Side-chain substitutions in a nanobody against thioredoxin

An exposed tryptophan, just ahead of the active-site cysteines, is the landmark of this site on the redox protein thioredoxin. Around it, loops and short stretches of helix present a mix of acidic, polar and nonpolar residues.

Thioredoxin target: MGDHGNVKIVTDKSDLEKILKDAGGKLVIIDFSAKWCGPCKNIHPKYTALSSQYSDAVFLTVDVDDAEEIAAAYDVSSMPTFVFVKNGKSVERFSGANPTKLEEMINKLK

Starting nanobody (VHH): ELQLVESGGGLVQAGGSLTVSCAASGRTSGIKRMGWSRQAPGKERELVAVIFRAGILSVADTVKGRFTISRDNAKNTLYLQMNSLKPEDTAMYYCAAGVGSGKPFDYWGQGTQVTVSG

Folding the sequences together gives this model.
């Protein structure tokens, strides 16, 4: 995992809350993932590329093995799950490694 | 000591359904996740489905929409419901459990054979 573009890995719930607060009105995307998750690995290159392409949005990854408290707080039920946050509120989410939907949602919500 | 015992394998016609079960016993307190892998003749073992202790699921694309993983907390039993079975699903199905990070599973059952006839 050397190169992750502008994606930030978050393991601590208080750090996540600070990031969301500091983002203000910017779109924040949270990728709930695991290192061994095949579909997560399949979409990872696209997620990384999008993080560089949409530099005005904040791209985060939460590993559910490492940050169980955060995954529980967001009621994540499957992986990958992408949660879209604006102004501290979850405004959209979807599950599954769907790169077209991921980019469409970012463009809609940015 | 953690023990995983599969049951419910067998012969099924293509398009049919089958449920396999896994009873977990012994030292279960350290388990972070449980799940199923399968190995078809001449192929490498393939991850099929995983359920975390908290209920988070990951299901392989090859079986998504057809297979459902679930757990009965009262019986310490893991299930894999397999629907719309295809000859390609023919494999030895292994129950597995993970306690560490970096790979899904650390402990394995003996496996139960599922054979799908076309």
């Amino acid at each position: 995992m050397g190169d992750h573009g502008n994606v930030k890995i978050v393991t601590d719930k208080s750090d996540l809350e600070k990031i969301l607060k500091d983002a203000g009105g910017k779109l924040v995307i949270i990728d709930f993932s695991a290192k061994w998750c095949g579909p997560c690995k399949n979409i990872h290159p696209k997620y990384t590329a999008l993080s560089s392409q949409y530099s005005d949005a904040v791209f985060l990854t939460v590993d559910v093995d490492d940050a169980e408290e955060i995954a529980a707080a967001y009621d994540v039920s499957s992986m990958p799950t992408f949660v879209f946050v604006k102004n501290g509120k979850s405004v959209e989410r979807f599950s599954g490694a769907n790169p077209t939907k991921l980019e469409e949602m970012i463009n809609k919500l940015k | 000591e953690l023990q995983l015992v599969e049951s419910g394998g067998g012969l099924v016609q293509a398009g049919g359904s089958l449920t396999v079960s896994c009873a977990a016993s012994g030292r279960t307190s350290g388990i972070k996740r449980m799940g199923w892998s399968r190995q078809a003749p001449g192929k490498e073992r393939e991850l099929v489905a995983v359920i975390f202790r908290a209920g988070i699921l990951s299901v392989a694309d090859t079986v998504k929409g057809r297979f459902t993983i679930s757990r009965d907390n009262a019986k310490n039993t893991l299930y894999l419901q397999m629907n719309s079975l295809k000859p390609e699903d023919t494999a030895m199905y292994y129950c597995a459990a993970g306690v560490g990070s970096g790979k899904p599973f650390d402990y394995w059952g003996q496996g139960t054979q599922v054979t799908v006839s076309g």

All structures and effects on binding were computed, not measured. Residues are numbered sequentially along each chain, without an antibody numbering scheme. Every substitution was made in the nanobody, and each design was built on and compared with the best one so far, called the reference. The first reference was the starting nanobody, which had no reliably modelled position on the target.

Design 1. I56→R + L57→G reduced predicted binding. Two adjacent nonpolar residues of CDR2 gave way to a long, charged arginine and a flexible glycine. Neither this design nor the reference could be placed with confidence, so no contact explained the loss.

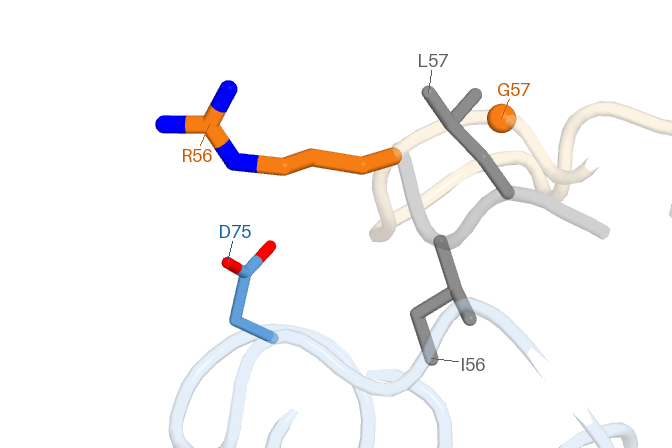
I56→R + L57→G near target D75, with the old binder laid onto the new pose, old side chains in gray, new ones in orange and target residues in blue. In every panel, a dashed line is a polar contact in that particular model; the description keeps to bonds found in a majority of the models.

Design 2. R33→S + K103→G brought a predicted loss. The pair removed a positive charge from each of CDR1 and CDR3, which may have been unhelpful near an acidic surface, but the binding mode remained too uncertain to tell.

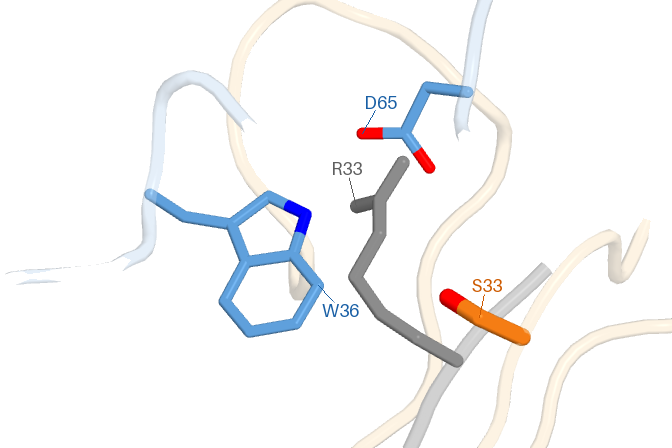
R33→S beside target W36 and D65.

Design 3. I56→Y was predicted to diminish binding. A larger aromatic side chain replaced the branched isoleucine in CDR2, again without a dependable model of the complex to show why it did worse.

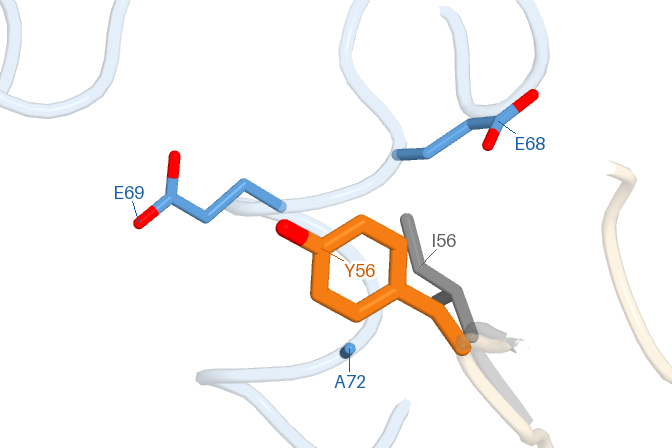
I56→Y near target E68, E69 and A72, with the old binder laid onto the new pose.

Design 4. F52→Y improved predicted binding and became the reference. The nanobody now took up a well-defined position, with Y52 of CDR2 resting against target A34, V64, D65 and M79. Tyrosine adds only a hydroxyl to phenylalanine, and a ring with a polar tip plausibly suited a nonpolar patch bordered by an aspartate.

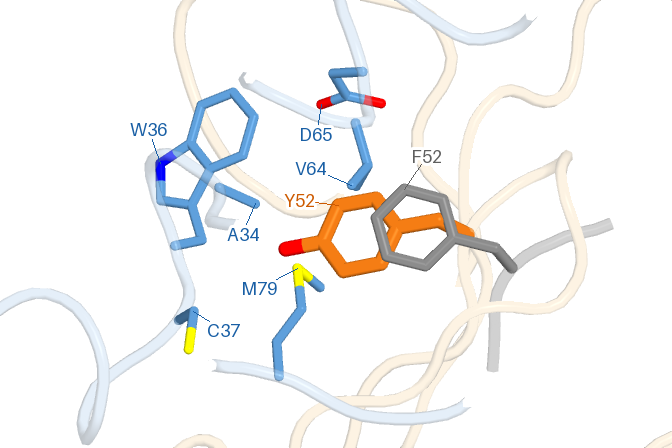
F52→Y among target A34, W36, C37, V64, D65 and M79.

Design 5. L57→G + S58→E left predicted binding essentially unchanged and was not kept. In CDR2, L57 had formed main-chain hydrogen bonds with target S77 and M79, whereas glycine made no lasting contact. E58 lay against target C37, as serine had. A new salt bridge between nanobody K32 and target D66 may have offset the missing bonds.

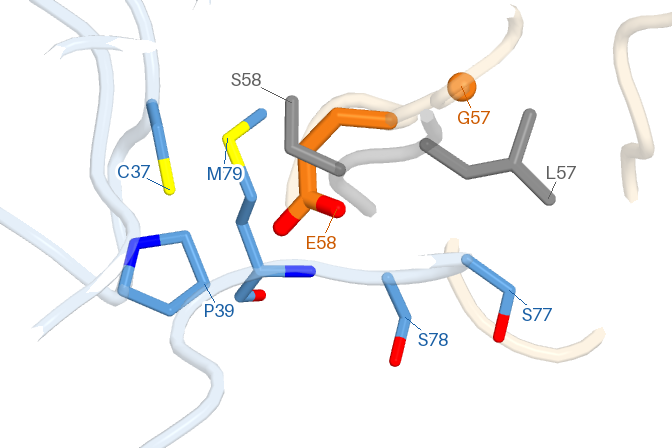
L57→G + S58→E with target C37, P39, S77, S78 and M79.

Design 6. S101→Q was predicted to be tolerated, with no gain to carry forward. The CDR3 serine had only grazed target K35 and W36. The longer glutamine also reached target D66, but just as lightly, suggesting that this position lay at the fringe of the interface.

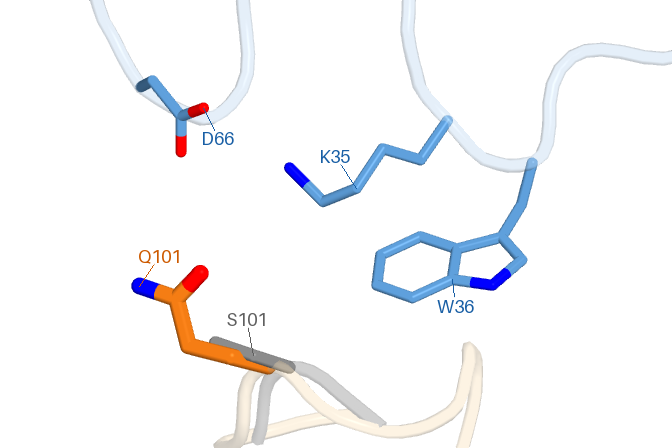
S101→Q near target K35, W36 and D66.

Design 7. K32→R + K103→V made no appreciable difference to predicted binding, and the reference stood. In CDR1, K32 had merely brushed target D65, while arginine hydrogen-bonded to that residue's backbone and formed salt bridges with D65 and D66. Position 103 stayed in marginal contact with target W36. The contacts did not explain why the added bonds yielded no net gain.

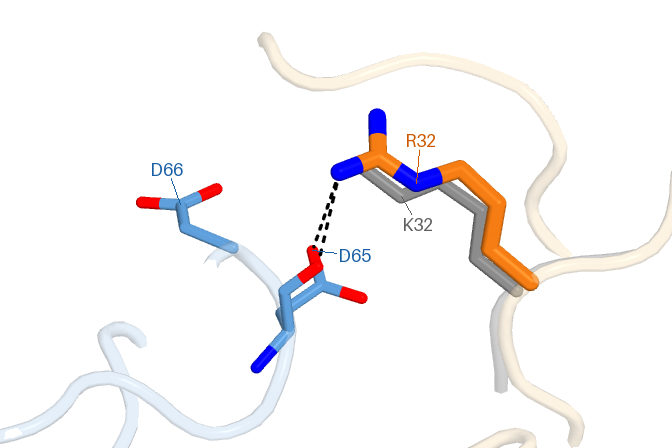
K32→R beside target D65 and D66.

Design 8. G100→Y + P104→F was predicted to be severely damaging. In CDR3, G100 had made no persistent contact and P104 had leaned on target W36. With both replaced, the nanobody could no longer be placed reliably. Glycine and proline strongly influence loop shape, so the bulky rings may have distorted CDR3 or crowded the target's tryptophan.

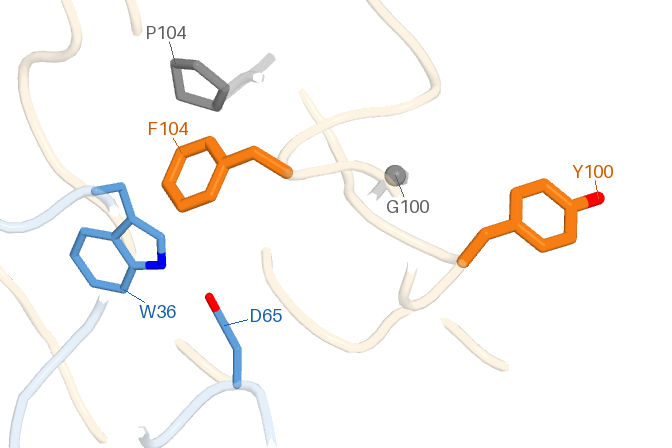
G100→Y + P104→F with target W36 and D65.

Design 9. I56→Q + S58→I gave a predicted loss. I56 had nestled against target V64, V76, S78 and M79, but glutamine kept only V76, adding a hydrogen bond to its backbone. Position 58 moved from target C37 to V76, S77 and M79 as the nanobody shifted. Its Y52 and V59 gained hydrogen bonds to target D65 and S77, respectively, but its R33 left target W36 and Y52 left target A34 and M79. The new polar bonds apparently did not repay the lost packing.

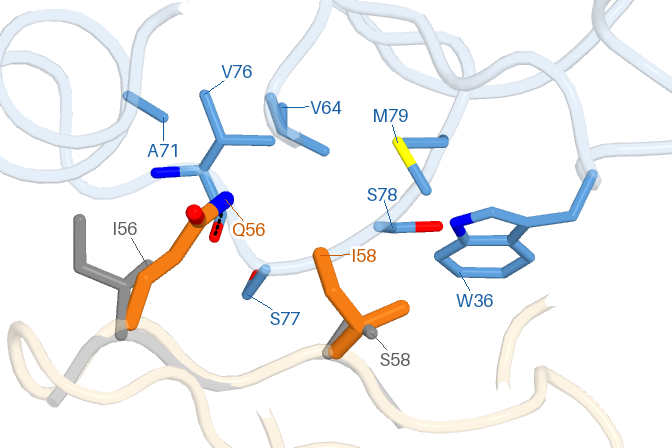
I56→Q + S58→I near target V64, V76, S77, S78 and M79, with the old binder laid onto the new pose.

Design 10. With R53→V + I56→Y, predicted binding was sharply reduced, and no credible binding mode remained. R53 of CDR2 had lain along target E68 and formed a salt bridge with it, which valine cannot do. Tyrosine may also have been too large for the space I56 had filled by target V64, V76 and M79, in keeping with design 3.

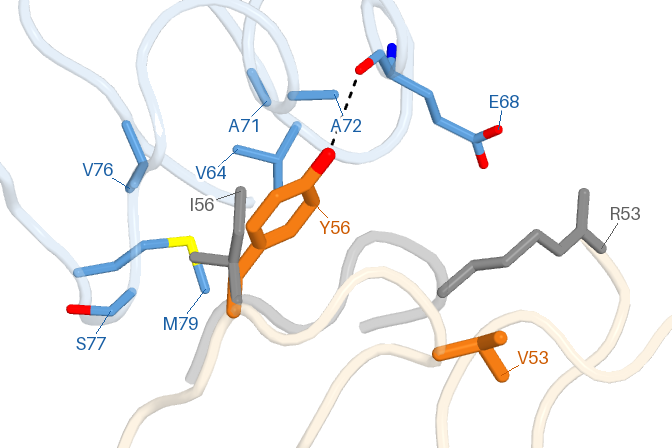
R53→V + I56→Y near target V64, E68, V76 and M79.

Design 11. S58→V was predicted to be neutral and was not adopted. Serine had touched target C37, whereas valine met W36 and M79. Nanobody V50 and Y52 also settled against target W36, and Y52 gained a hydrogen bond to target D65 while losing A34. The result looked like an exchange of contacts of similar worth.

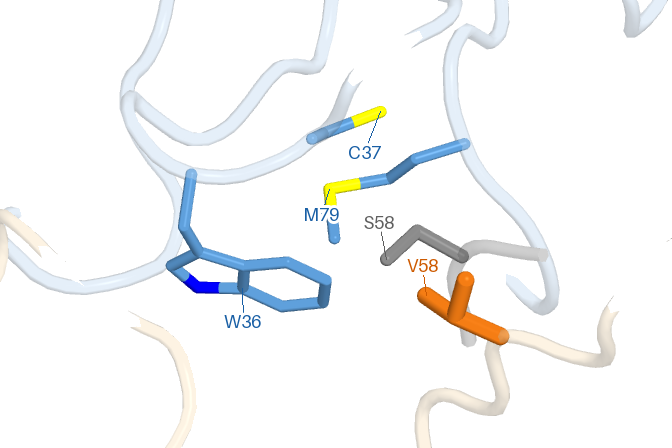
S58→V with target W36, C37 and M79.

Design 12. K32→R + L57→W produced a large predicted gain, and both substitutions entered the reference. R32 again replaced a glancing contact with a hydrogen bond to the backbone of target D65 and salt bridges to D65 and D66. W57 preserved the main-chain bonds to target S77 and M79 and added packing against S77 and S78, while nanobody I56 lost contact with S78. The broad indole may have shielded and steadied the backbone pairing. Since K32→R had brought no gain in design 7, tryptophan was the likelier source, although neither design isolated it.

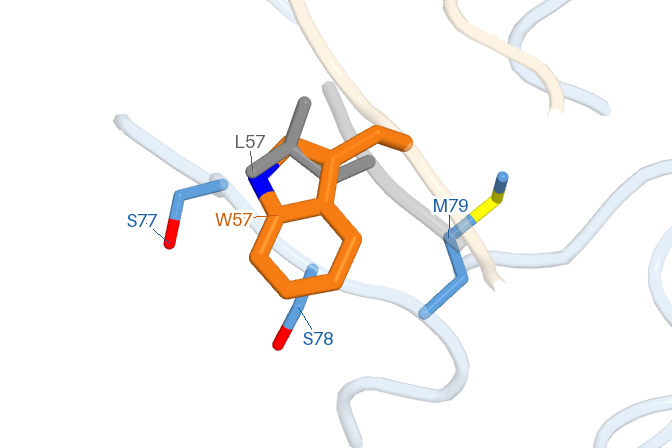
L57→W beside target S77, S78 and M79.

Design 13. W57→L + K103→R was predicted to diminish binding greatly. Leucine retained the main-chain bonds but gave up the packing on target S77 and S78, and R103 skimmed target W36 much as lysine had. Nanobody I56 regained target S78 but lost A71, and nanobody S58 lost target M79. With so little change at position 103, removal of the indole was the more probable cause.

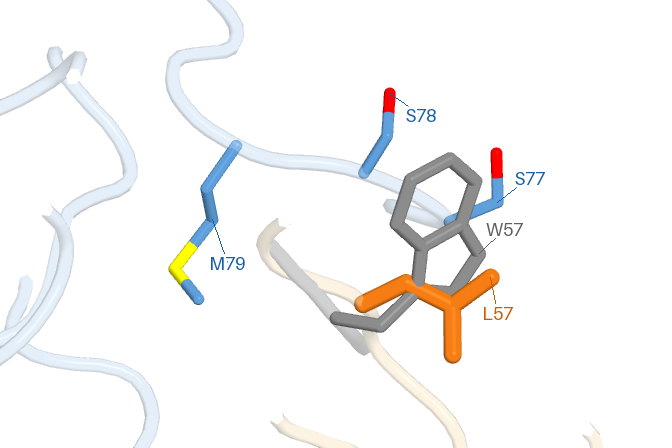
W57→L with target S77, S78 and M79.

Design 14. A54→V + I56→V was predicted to boost binding, and this design became the reference. In CDR2, A54 had hardly reached target A71, whereas valine sat against both A71 and A72 on the helix. The shorter V56 gave up target A71 but held V64, V76 and M79. Enlarging one side chain while trimming the other seemed to cover this nonpolar surface better, though their separate effects were unknown.

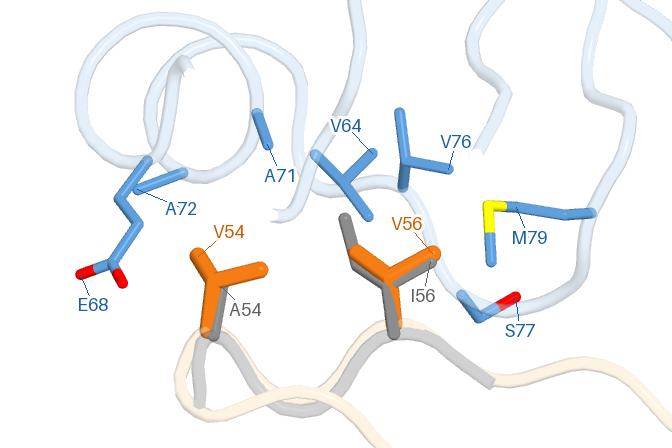
A54→V + I56→V among target V64, A71, A72, V76 and M79.

Design 15. Predicted binding was reduced by W57→T + K103→Y. Threonine kept the main-chain pairing and added a hydrogen bond to the backbone of target S77, but lost the indole's packing on S77 and S78. Nanobody V56 picked up target S78, and Y103 remained at the edge of target W36. An extra hydrogen bond appeared to be an incomplete replacement for a broad ring.

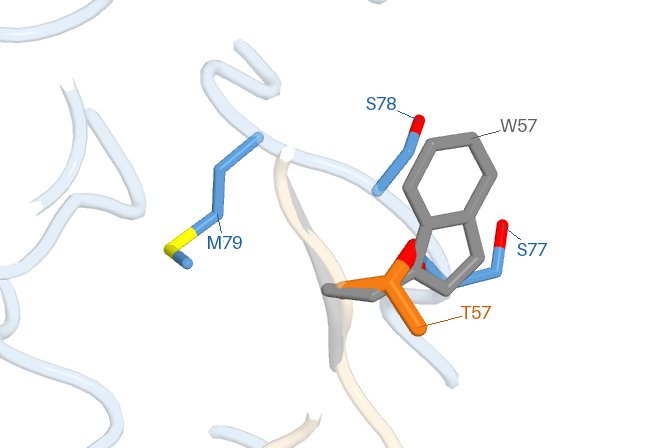
W57→T beside target S77, S78 and M79.

Design 16. V56→L + P104→S caused a large predicted loss, and the complex could no longer be modelled with confidence. V56 had fitted against target V64, V76 and M79, and P104 against target W36. Leucine branches farther from the backbone than valine and may have fitted poorly, while serine may have loosened CDR3. Either or both could have been responsible.

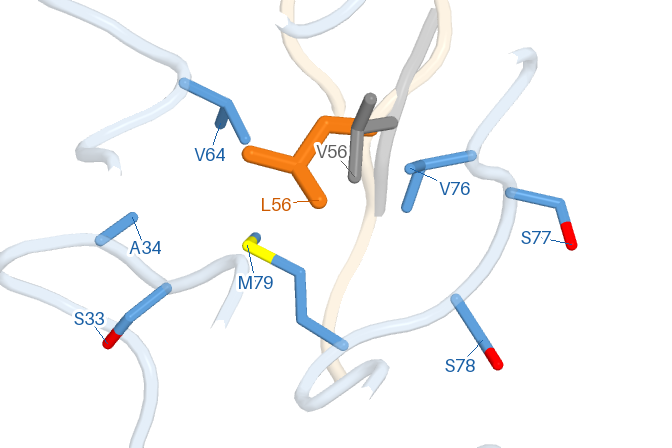
V56→L near target V64, V76, S78 and M79, with the variant laid onto the earlier design's pose.

Design 17. R32→S + W57→Y was predicted to be highly damaging. Serine lost the arginine's hydrogen bond and salt bridges, keeping only a faint contact with target D65. Tyrosine reproduced the tryptophan's backbone bonds and its packing on target S77 and S78. The contacts therefore pointed to position 32, although the smaller ring could also have contributed.

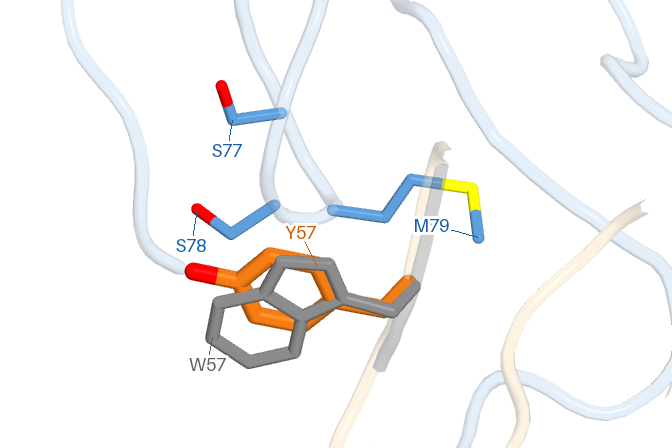
W57→Y with target S77, S78 and M79.

Design 18. R32→H + Y52→M strongly reduced predicted binding. Histidine hydrogen-bonded to target D65 and E68 and lay against E68, but formed no salt bridges. Methionine kept target V64 and D65 while trading A34 and M79 for W36 and E68. Nanobody V50 and S58 gained contact with target W36 as nanobody R33 lost it, and V54 came away from target A71 and A72. Lost charge pairing and helix contact probably outweighed the additions.

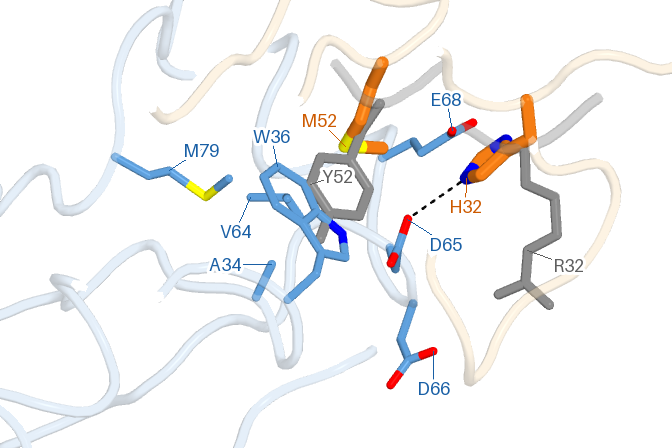
R32→H + Y52→M among target A34, W36, V64, D65, D66, E68 and M79.

Design 19. R32→N alone led to a large predicted loss. Asparagine only brushed target D65, without the backbone hydrogen bond or the salt bridges to D65 and D66. This isolated the arginine's importance in the reference and suggested, in line with the serine and histidine designs, that polarity without length and positive charge was insufficient.

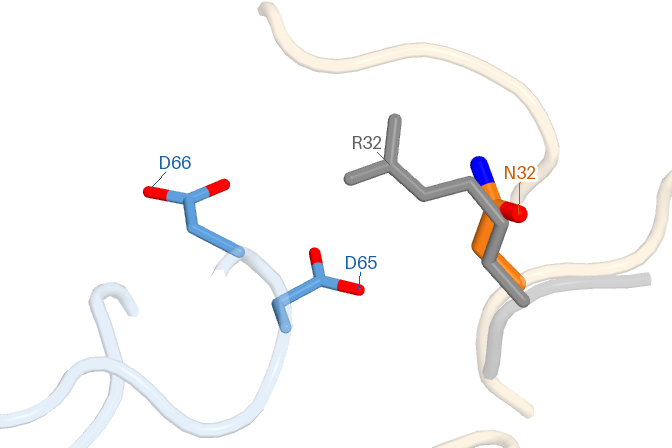
R32→N beside target D65 and D66.

The best design overall was design 14, which carried K32→R + F52→Y + A54→V + I56→V + L57→W. Its predicted binding was greatly improved over the start, and its interface was modelled with confidence.

Final nanobody: ELQLVESGGGLVQAGGSLTVSCAASGRTSGIRRMGWSRQAPGKERELVAVIYRVGVWSVADTVKGRFTISRDNAKNTLYLQMNSLKPEDTAMYYCAAGVGSGKPFDYWGQGTQVTVSG

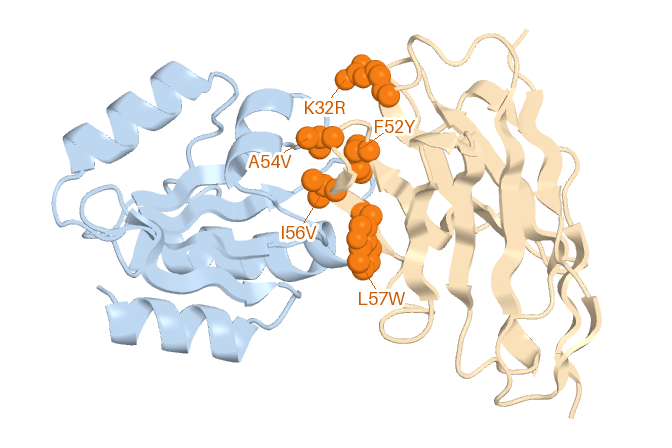
The whole final complex, with the target in pale blue, the nanobody in pale orange and the side chains that differ from the start as orange spheres.

Against this target, the predictions favored an interface built around CDR2. They preferred tyrosine at position 52 against target A34, V64, D65 and M79, and compact, branched nonpolar residues at 54 and 56, the first facing target A71 and A72 and the second V64, V76 and M79. At position 57 they favored tryptophan, which covered target S77 and S78 while its main chain paired with S77 and M79.

Around this core, the best model met the target's acids with arginines: R32 with D65 and D66, R33 with D65, and R53 with E68. Target W36 was bordered by nanobody R33, P104 and framework L47, while framework D61 touched target P39 and hydrogen-bonded to N42. Nanobody positions 58, 101 and 103 accepted some substitutions without a predicted benefit.

The predictions argued against short, uncharged residues at position 32. They also disfavored designs with large or polar residues at 56, smaller replacements for W57, or the loss of R53 or P104, though most of that evidence came from paired substitutions. Extra hydrogen bonds did not rescue designs that gave up nonpolar packing or the salt bridges to the target's aspartates.